A methionine on one strand of the target, a DUF2173 domain-containing protein from Halothiobacillus, lies at the centre of the site that a nanobody is designed to cover. All structures here are models, and each effect on binding is calculated, not measured.

Target sequence: MIKQLKNIEGVLAVVVFSEGLNPEPMAVHGDMPIEEAKRLSRFANDYMRMLQGMVDQFAHFAPSTRWNPVDGWAVHGPMFSAYGWGNLACVVDNRKVNHNFIQEVRDAFVNM

Starting nanobody: EVQLVESGGGLVQAGGSLRLSCVASGITLEGRLTAWYRQPPGNERDWVATIYDDETYYADSVKGRFTVSRDNAKNTLYLQMNSLEPEDTATYYCWDYEYNIWGQGTLVTVSS

Co-folded model of the target and the binder:
Amino acid sequence: MIKQLKNIEGVLAVVVFSEGLNPEPMAVHGDMPIEEAKRLSRFANDYMRMLQGMVDQFAHFAPSTRWNPVDGWAVHGPMFSAYGWGNLACVVDNRKVNHNFIQEVRDAFVNM
Amino acid sequence: EVQLVESGGGLVQAGGSLRLSCVASGITLEGRLTAWYRQPPGNERDWVATIYDDETYYADSVKGRFTVSRDNAKNTLYLQMNSLEPEDTATYYCWDYEYNIWGQGTLVTVSS
């Protein structure tokens, strides 16, 4: 899973973080400084909790019991994107990732 | 069957040291993300330390006092705890990230 993510071209850093009110980086792969990893950990933890709390809203878009639990999220910027799944988050360079990136990430988590 | 079994807990005076062990069966620890957590009485489990490949990570509260290590030949994870404080009193758990499997825990009590 983490090994699969770090081998995907374009992935700049992968952070596994502790869950809870004060998340901390438990492992960091890539060139992300620890202070940046702390910030990503806090964002990823808080964002996942917010999305999970909103899960009933998602049934309005695509009715399905498969929204709960929320599996992950993605944020796309013009040059970089961030992805979260469970207690893992990564940052990628948009110009280096291929169009199958999201599916490759999902496959890494499903095959756990 | 995958199992993690902790041992080495006990009663120790403040300022003392203990070494905890976690013996794994059904998986090989080398290369895996494995961690120590602790649960203080009446509180949630808190992350303590991680080893992934040969890199180690520590919660801020234990940095400089605790050391996590792995003996690949014995398939055993260790937590060396030095300069123990009463606030370190907790049940300590070994955890494997990919399988999300916990040991039974070993109790550490630090008296003043």

Numbering runs sequentially along each chain, without an antibody scheme. The target's Met26 meets the nanobody's Tyr37, Trp47, Tyr57 and Trp95, and its backbone forms a hydrogen bond with the nanobody's Thr50. Each design makes swaps in the template, the best nanobody so far, and is compared with it.

## Design 1

Y52F+E55S leaves computed binding about level. In CDR2, Phe52 keeps the tyrosine's contact with the target's Ile2 and adds Lys3 and Ala27, while Ser55 gives up a marginal contact with target Val28. Neither the hydroxyl at 52 nor the acid at 55 seems essential in this pose. The template stays.

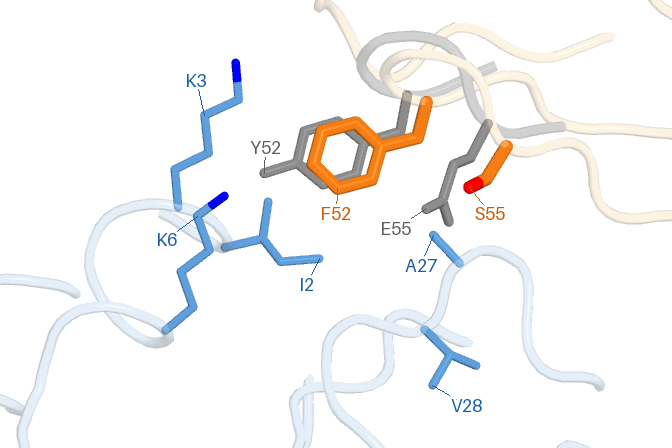
Y52F+E55S near Ile2, Lys3 and Val28, with old side chains gray, new ones orange and target residues blue. Throughout, dashed lines are the polar contacts of just the one model drawn; the text counts only contacts that most of the models share.

## Design 2

G31E+A35R+T50I+E98Q scores far below the template, with no reliable pose. Isoleucine at 50 lacks a hydroxyl to bond with the target's Met26 backbone, and arginine at 35 brings bulk and charge where alanine just grazed Met26. Either could be responsible, as could the other swaps.

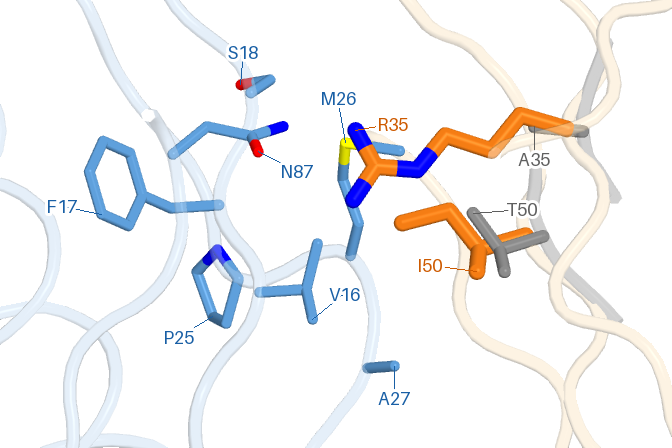
A35R+T50I, laid onto the template's pose, near target Val16, Met26 and Ala27.

## Design 3

Y52F+E55W is predicted to weaken binding greatly, and the model cannot place the nanobody with confidence. Only position 55 differs from design 1, which implicates the tryptophan. Its large ring may not suit this edge of the site, near target Val28.

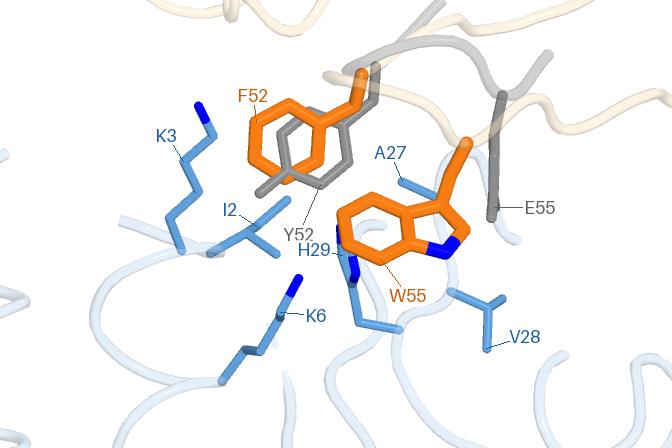
Y52F+E55W near target Ile2, Val28 and His29.

## Design 4

With G31K+D53K, computed binding drops steeply and the pose becomes uncertain. Gly31 in CDR1 and Asp53 in CDR2 lie beside the target's Lys3 and Lys6, respectively, so the new lysines probably meet repulsion.

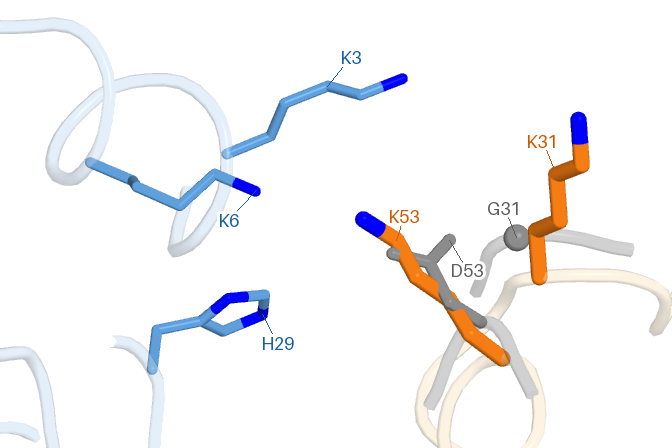
G31K+D53K near target Lys3, Lys6 and His29.

## Design 5

T50V+E98T is predicted to bind far worse, without a dependable pose. Valine has threonine's shape but no hydroxyl, suggesting that the hydrogen bond to the target's Met26 backbone matters. The swap at 98, in CDR3 near target Met1, may also contribute.

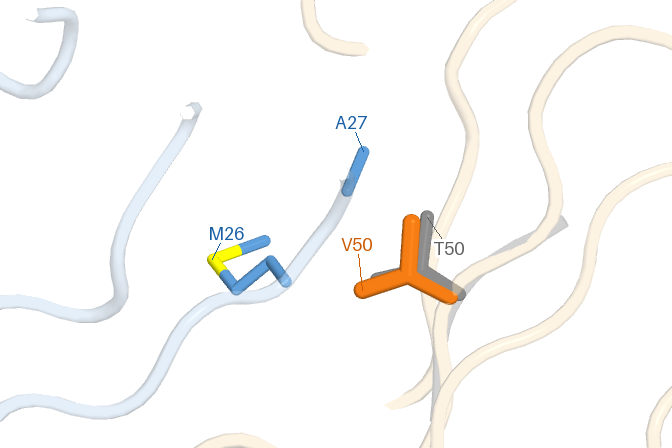
T50V, laid onto the template's pose, beside target Met26 and Ala27.

## Design 6

L33T+T50N+W95G+Y97G scores far lower and yields no trustworthy complex. The glycines remove CDR3 rings that cover the target's Met26, Ile2 and Val16, and Thr33 offers Val16 and Ala27 less nonpolar surface than leucine. Lost hydrophobic packing is a likely cause, though Thr50 changes too.

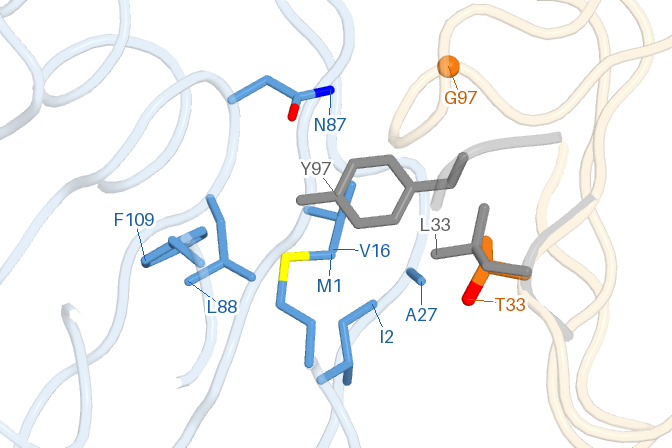
L33T+Y97G, laid onto the template's pose, near target Ile2, Val16 and Ala27.

## Design 7

For A59R+E98S, computed binding falls sharply, and no convincing pose emerges. Ala59 and Glu98 only brush the target's Glu24 and Met1, and arginine might be expected to suit Glu24. The contacts do not explain this result.

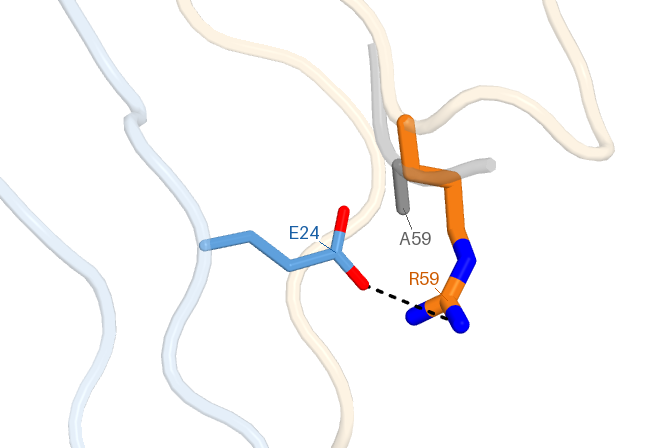
A59R beside target Glu24.

## Design 8

E30G+T34L+Y57N+Y97F is predicted to bind much worse, with its placement unresolved. Asn57 removes a ring that lies along target Met26, Ala27 and Val28 in a residue also bonded to the Val28 backbone, plausibly the main loss. Phe97 retains a ring for target Ile2 and Val16, and positions 30 and 34 have no steady target contact in the template.

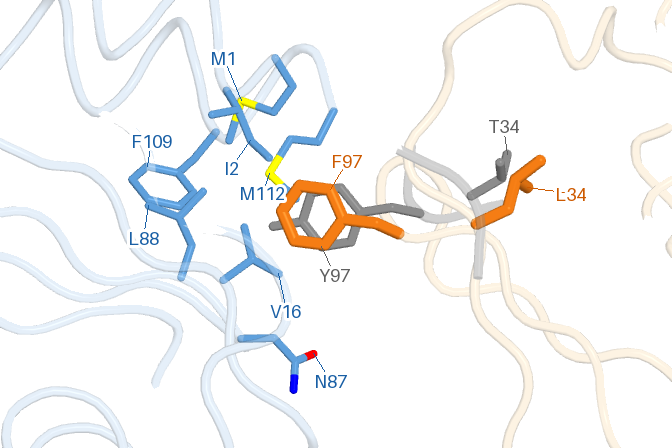
T34L+Y97F, with target Ile2, Val16 and Phe109 drawn.

## Design 9

L33F+E98D scores above the template. Phe33 in CDR1 keeps leucine's contacts with the target's Val16 and Ala27 and reaches Met26 as well, whereas Asp98, like the glutamate, only skims Met1. Fuller coverage of the nonpolar strands is the likelier explanation, though the swaps are not separated. This design becomes the template.

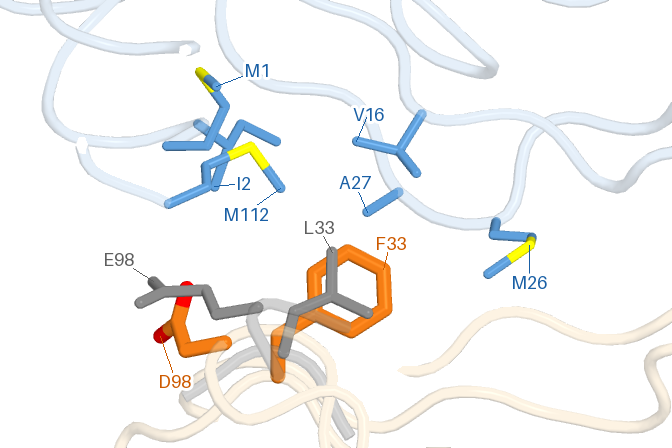
L33F+E98D near target Met1, Val16, Met26 and Ala27.

## Design 10

Y52D+Y57W makes little difference to predicted binding. Asp52 loses the tyrosine's contacts with target Ile2 and Lys3 and only grazes His29. Trp57 keeps target Met26 and Ala27 and gains His29, but gives up Val28 and its backbone hydrogen bond. Why these losses cost so little is unclear. The template is unchanged.

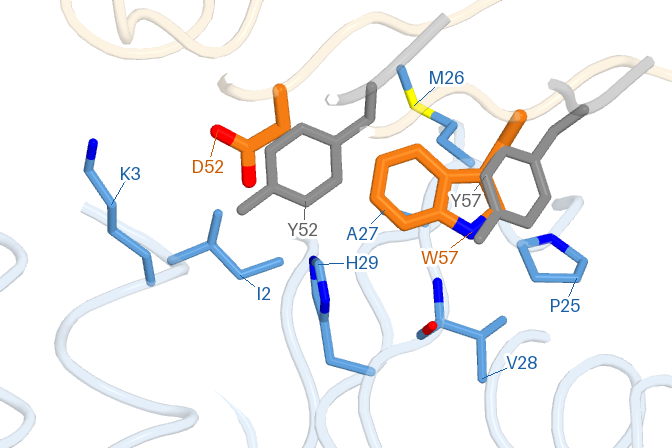
Y52D+Y57W near target Ile2, Lys3, Met26 and His29.

## Design 11

Y52R+Y57H+Y58F+D98S sends computed binding far down and leaves no credible pose. Arg52 puts a positive charge by the target's Lys3, and His57 offers the Met26 strand a smaller, more polar ring. Both are plausible causes, while positions 58 and 98 have only faint contacts to lose.

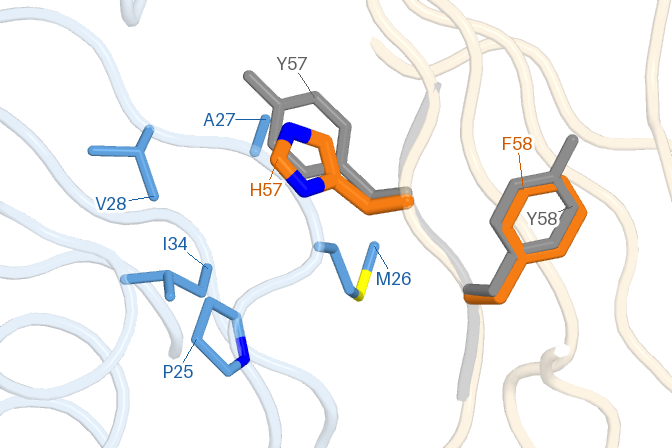
Y57H+Y58F, laid onto the template's pose, along target Pro25 to Val28.

## Design 12

G31D+D98I scores far below the template, and the model settles on no clear pose. The replaced residues make only glancing contact with target Lys3 and Met1, where an acid and a nonpolar side chain would seem reasonable. The contacts offer no explanation.

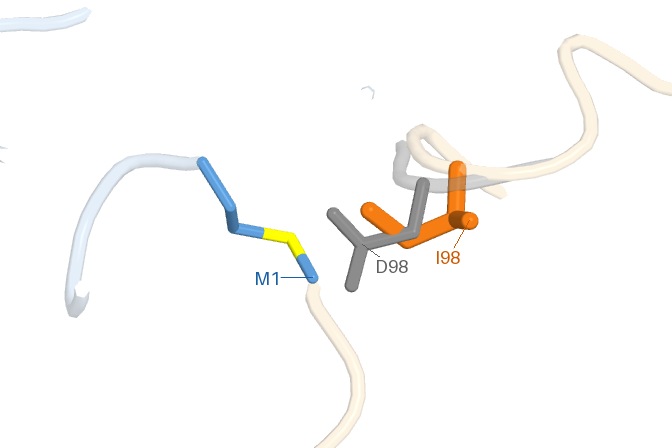
D98I beside target Met1.

## Design 13

F33V+D98E is predicted to weaken binding severely, with no secure pose. Because Glu98 is restored, this is the starting nanobody with valine in place of Leu33. Valine is probably too short to cover the target's Val16 and Ala27 as leucine and phenylalanine do.

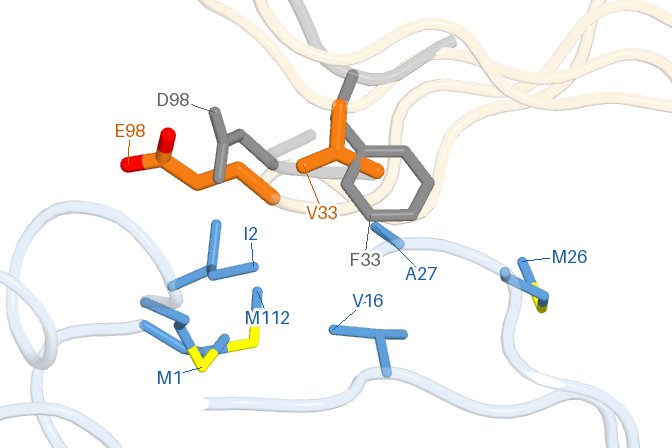
F33V+D98E near target Met1, Val16, Met26 and Ala27.

## Design 14

With G31D+Y52D+Y57W+D98F, computed binding goes up. The pose shifts, and Phe98 lies against the target's Ile2, Phe109 and Met112, a nonpolar patch that the aspartate missed. Asp31 meets target Met1, and Trp57 covers Met26, Ala27 and His29. Asp52, replacing a ring against target Ile2 and Lys3, now hydrogen-bonds to their backbone and to His29, while the nanobody's Glu55 gains a salt bridge with Lys3.

The swaps at 52 and 57 are neutral together in design 10, so the gain depends on adding Asp31, Phe98 or both. Phe98 may favor a pose in which the carboxylate at 52 can accept hydrogen bonds at the start of the target's first helix. All four swaps enter the template.

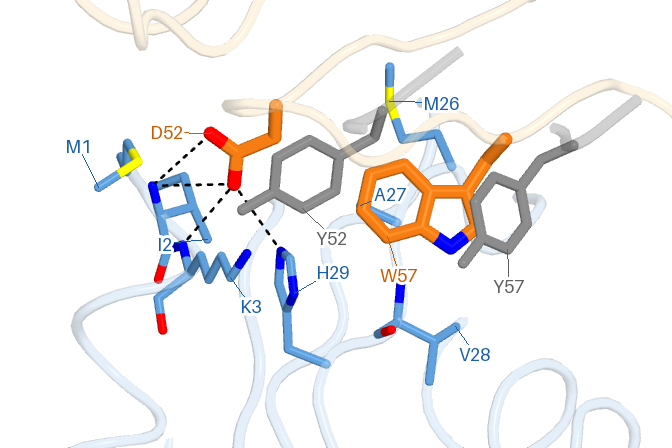
Y52D+Y57W near target Met1, Ile2, Lys3, Met26 and His29.

## Design 15

A59R+Y97D is predicted to bind worse. Arg59 turns a faint contact with target Glu24 into a salt bridge, but Asp97 loses the tyrosine's hold on Ile2 and Val16. The nanobody's Asp52 also drops its bonds to target Lys3 and His29, and Phe98 leaves Ile2. The new charge pair apparently cannot make up for these losses, and the template stands.

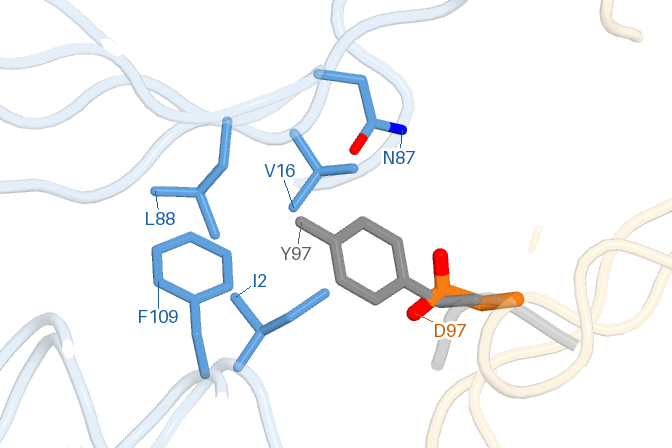
Y97D near target Ile2, Val16 and Phe109.

## Design 16

E30G+E55D is predicted to strengthen binding. The shorter Asp55 keeps the salt bridge with the target's Lys3 and rests against His29 instead of hydrogen-bonding to it, and the nanobody's Trp57 gains contact with target Val28. CDR2 may therefore fit more closely. Position 30 has no steady target contact either way, though glycine could affect the loop's shape. Both swaps are carried forward.

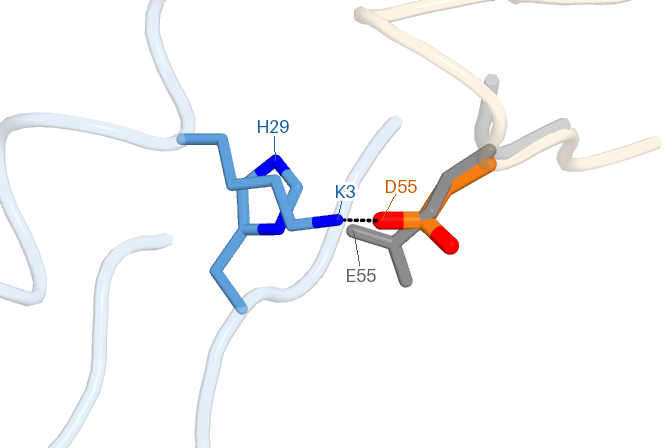
E55D beside target Lys3 and His29.

## Design 17

D31G+F98D scores below the template. Gly31 retains only a trace of contact with target Met1, and Asp98 keeps Met112 but loses Ile2 and Phe109, which suit a ring better than a charge. The nanobody's Asp52 also loses its packing against target Met1 and Ile2. This supports the joint value of Asp31 and Phe98 without separating them.

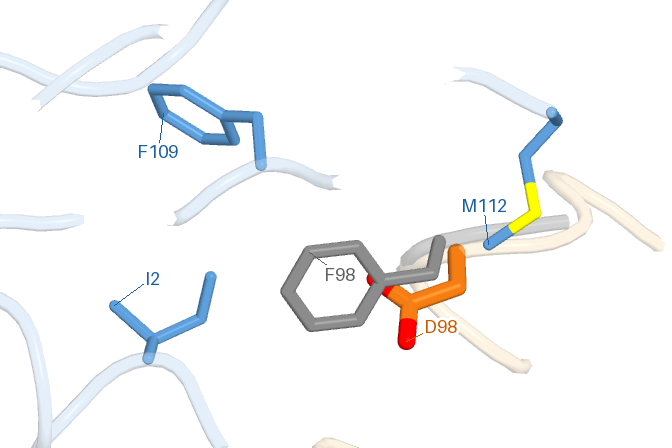
F98D near target Ile2, Phe109 and Met112.

## Design 18

Computed binding goes far down with D31L+D55S. Leu31 still touches the target's Met1, but Ser55 loses the Lys3 salt bridge and the His29 contact. A new bridge from the nanobody's Asp54 to Lys3 does not appear to compensate. Serine is tolerated in design 1, where position 55 has no salt bridge to lose, so its cost may depend on the pose. Losing the acid at 31 may matter too.

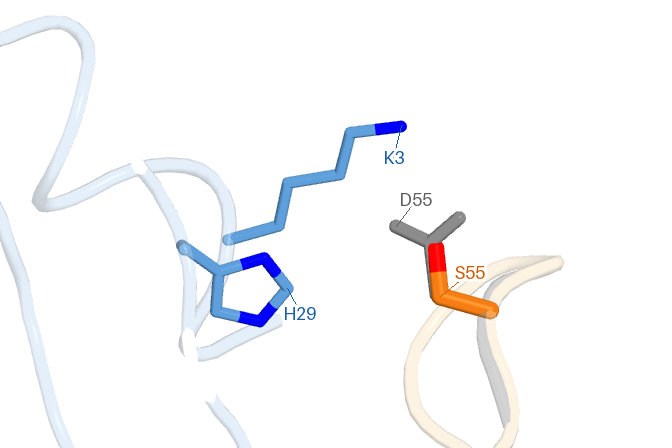
D55S beside target Lys3 and His29.

## Design 19

D53S+D55P+A59E+F98Y is predicted to bind far worse, and no firm pose is found. Ser53 and Pro55 remove acids paired with the target's Lys3, Glu59 brings like charge near Glu24, and Tyr98 adds a hydroxyl at the nonpolar patch around Phe109. Any of these could contribute.

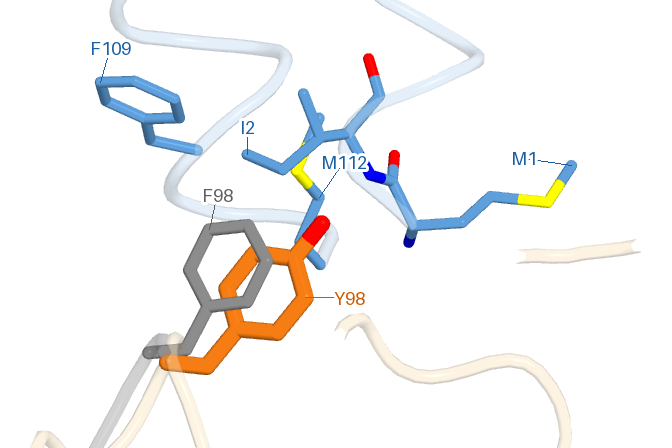
F98Y, laid onto the template's pose, near target Ile2, Phe109 and Met112.

## Overall result

Design 16 is the best, differing from the start by E30G+G31D+L33F+Y52D+E55D+Y57W+E98F. It scores far above the starting nanobody, although its modelled interface is only moderately confident.

Final nanobody: EVQLVESGGGLVQAGGSLRLSCVASGITLGDRFTAWYRQPPGNERDWVATIDDDDTWYADSVKGRFTVSRDNAKNTLYLQMNSLEPEDTATYYCWDYFYNIWGQGTLVTVSS

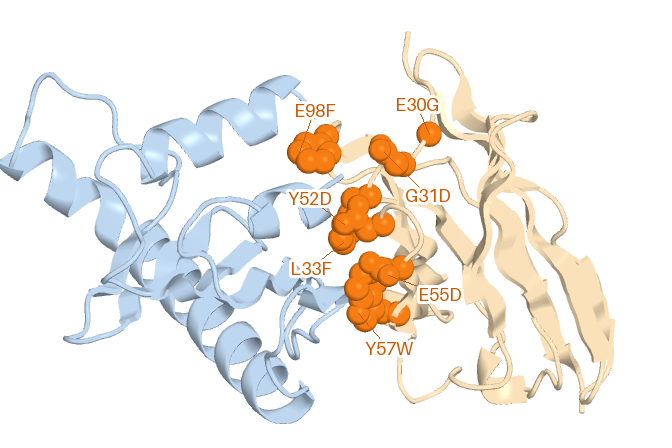
The final complex, with the target pale blue, the nanobody pale orange and side chains that differ from the start as orange spheres.

## What the predictions favor

The predictions favor broad hydrophobic coverage of the target's Val16, Met26 and Ala27. The nanobody supplies it through Phe33 and Trp57, alongside the original Tyr37, Trp47 and Trp95, while Thr50 bonds to the Met26 backbone. In CDR3, Tyr97 and Phe98 extend this aromatic surface over target Ile2, Phe109 and Met112.

Around the target's Met1, Lys3 and His29, the predictions favor short acidic side chains: Asp52 for backbone hydrogen bonds, Asp53 and Asp55 for salt bridges to Lys3, and Asp31 against Met1. Asp31 and Asp52 appear in an improved design only together with Trp57 and Phe98.

The changes to avoid are positive charge near the target's Lys3, a small residue at the nanobody's position 33, tryptophan at 55, replacement of Thr50, and loss of the large rings at 57, 95, 97 and 98. Most of these warnings come from combined swaps, so they are firmer as a pattern than for any single position.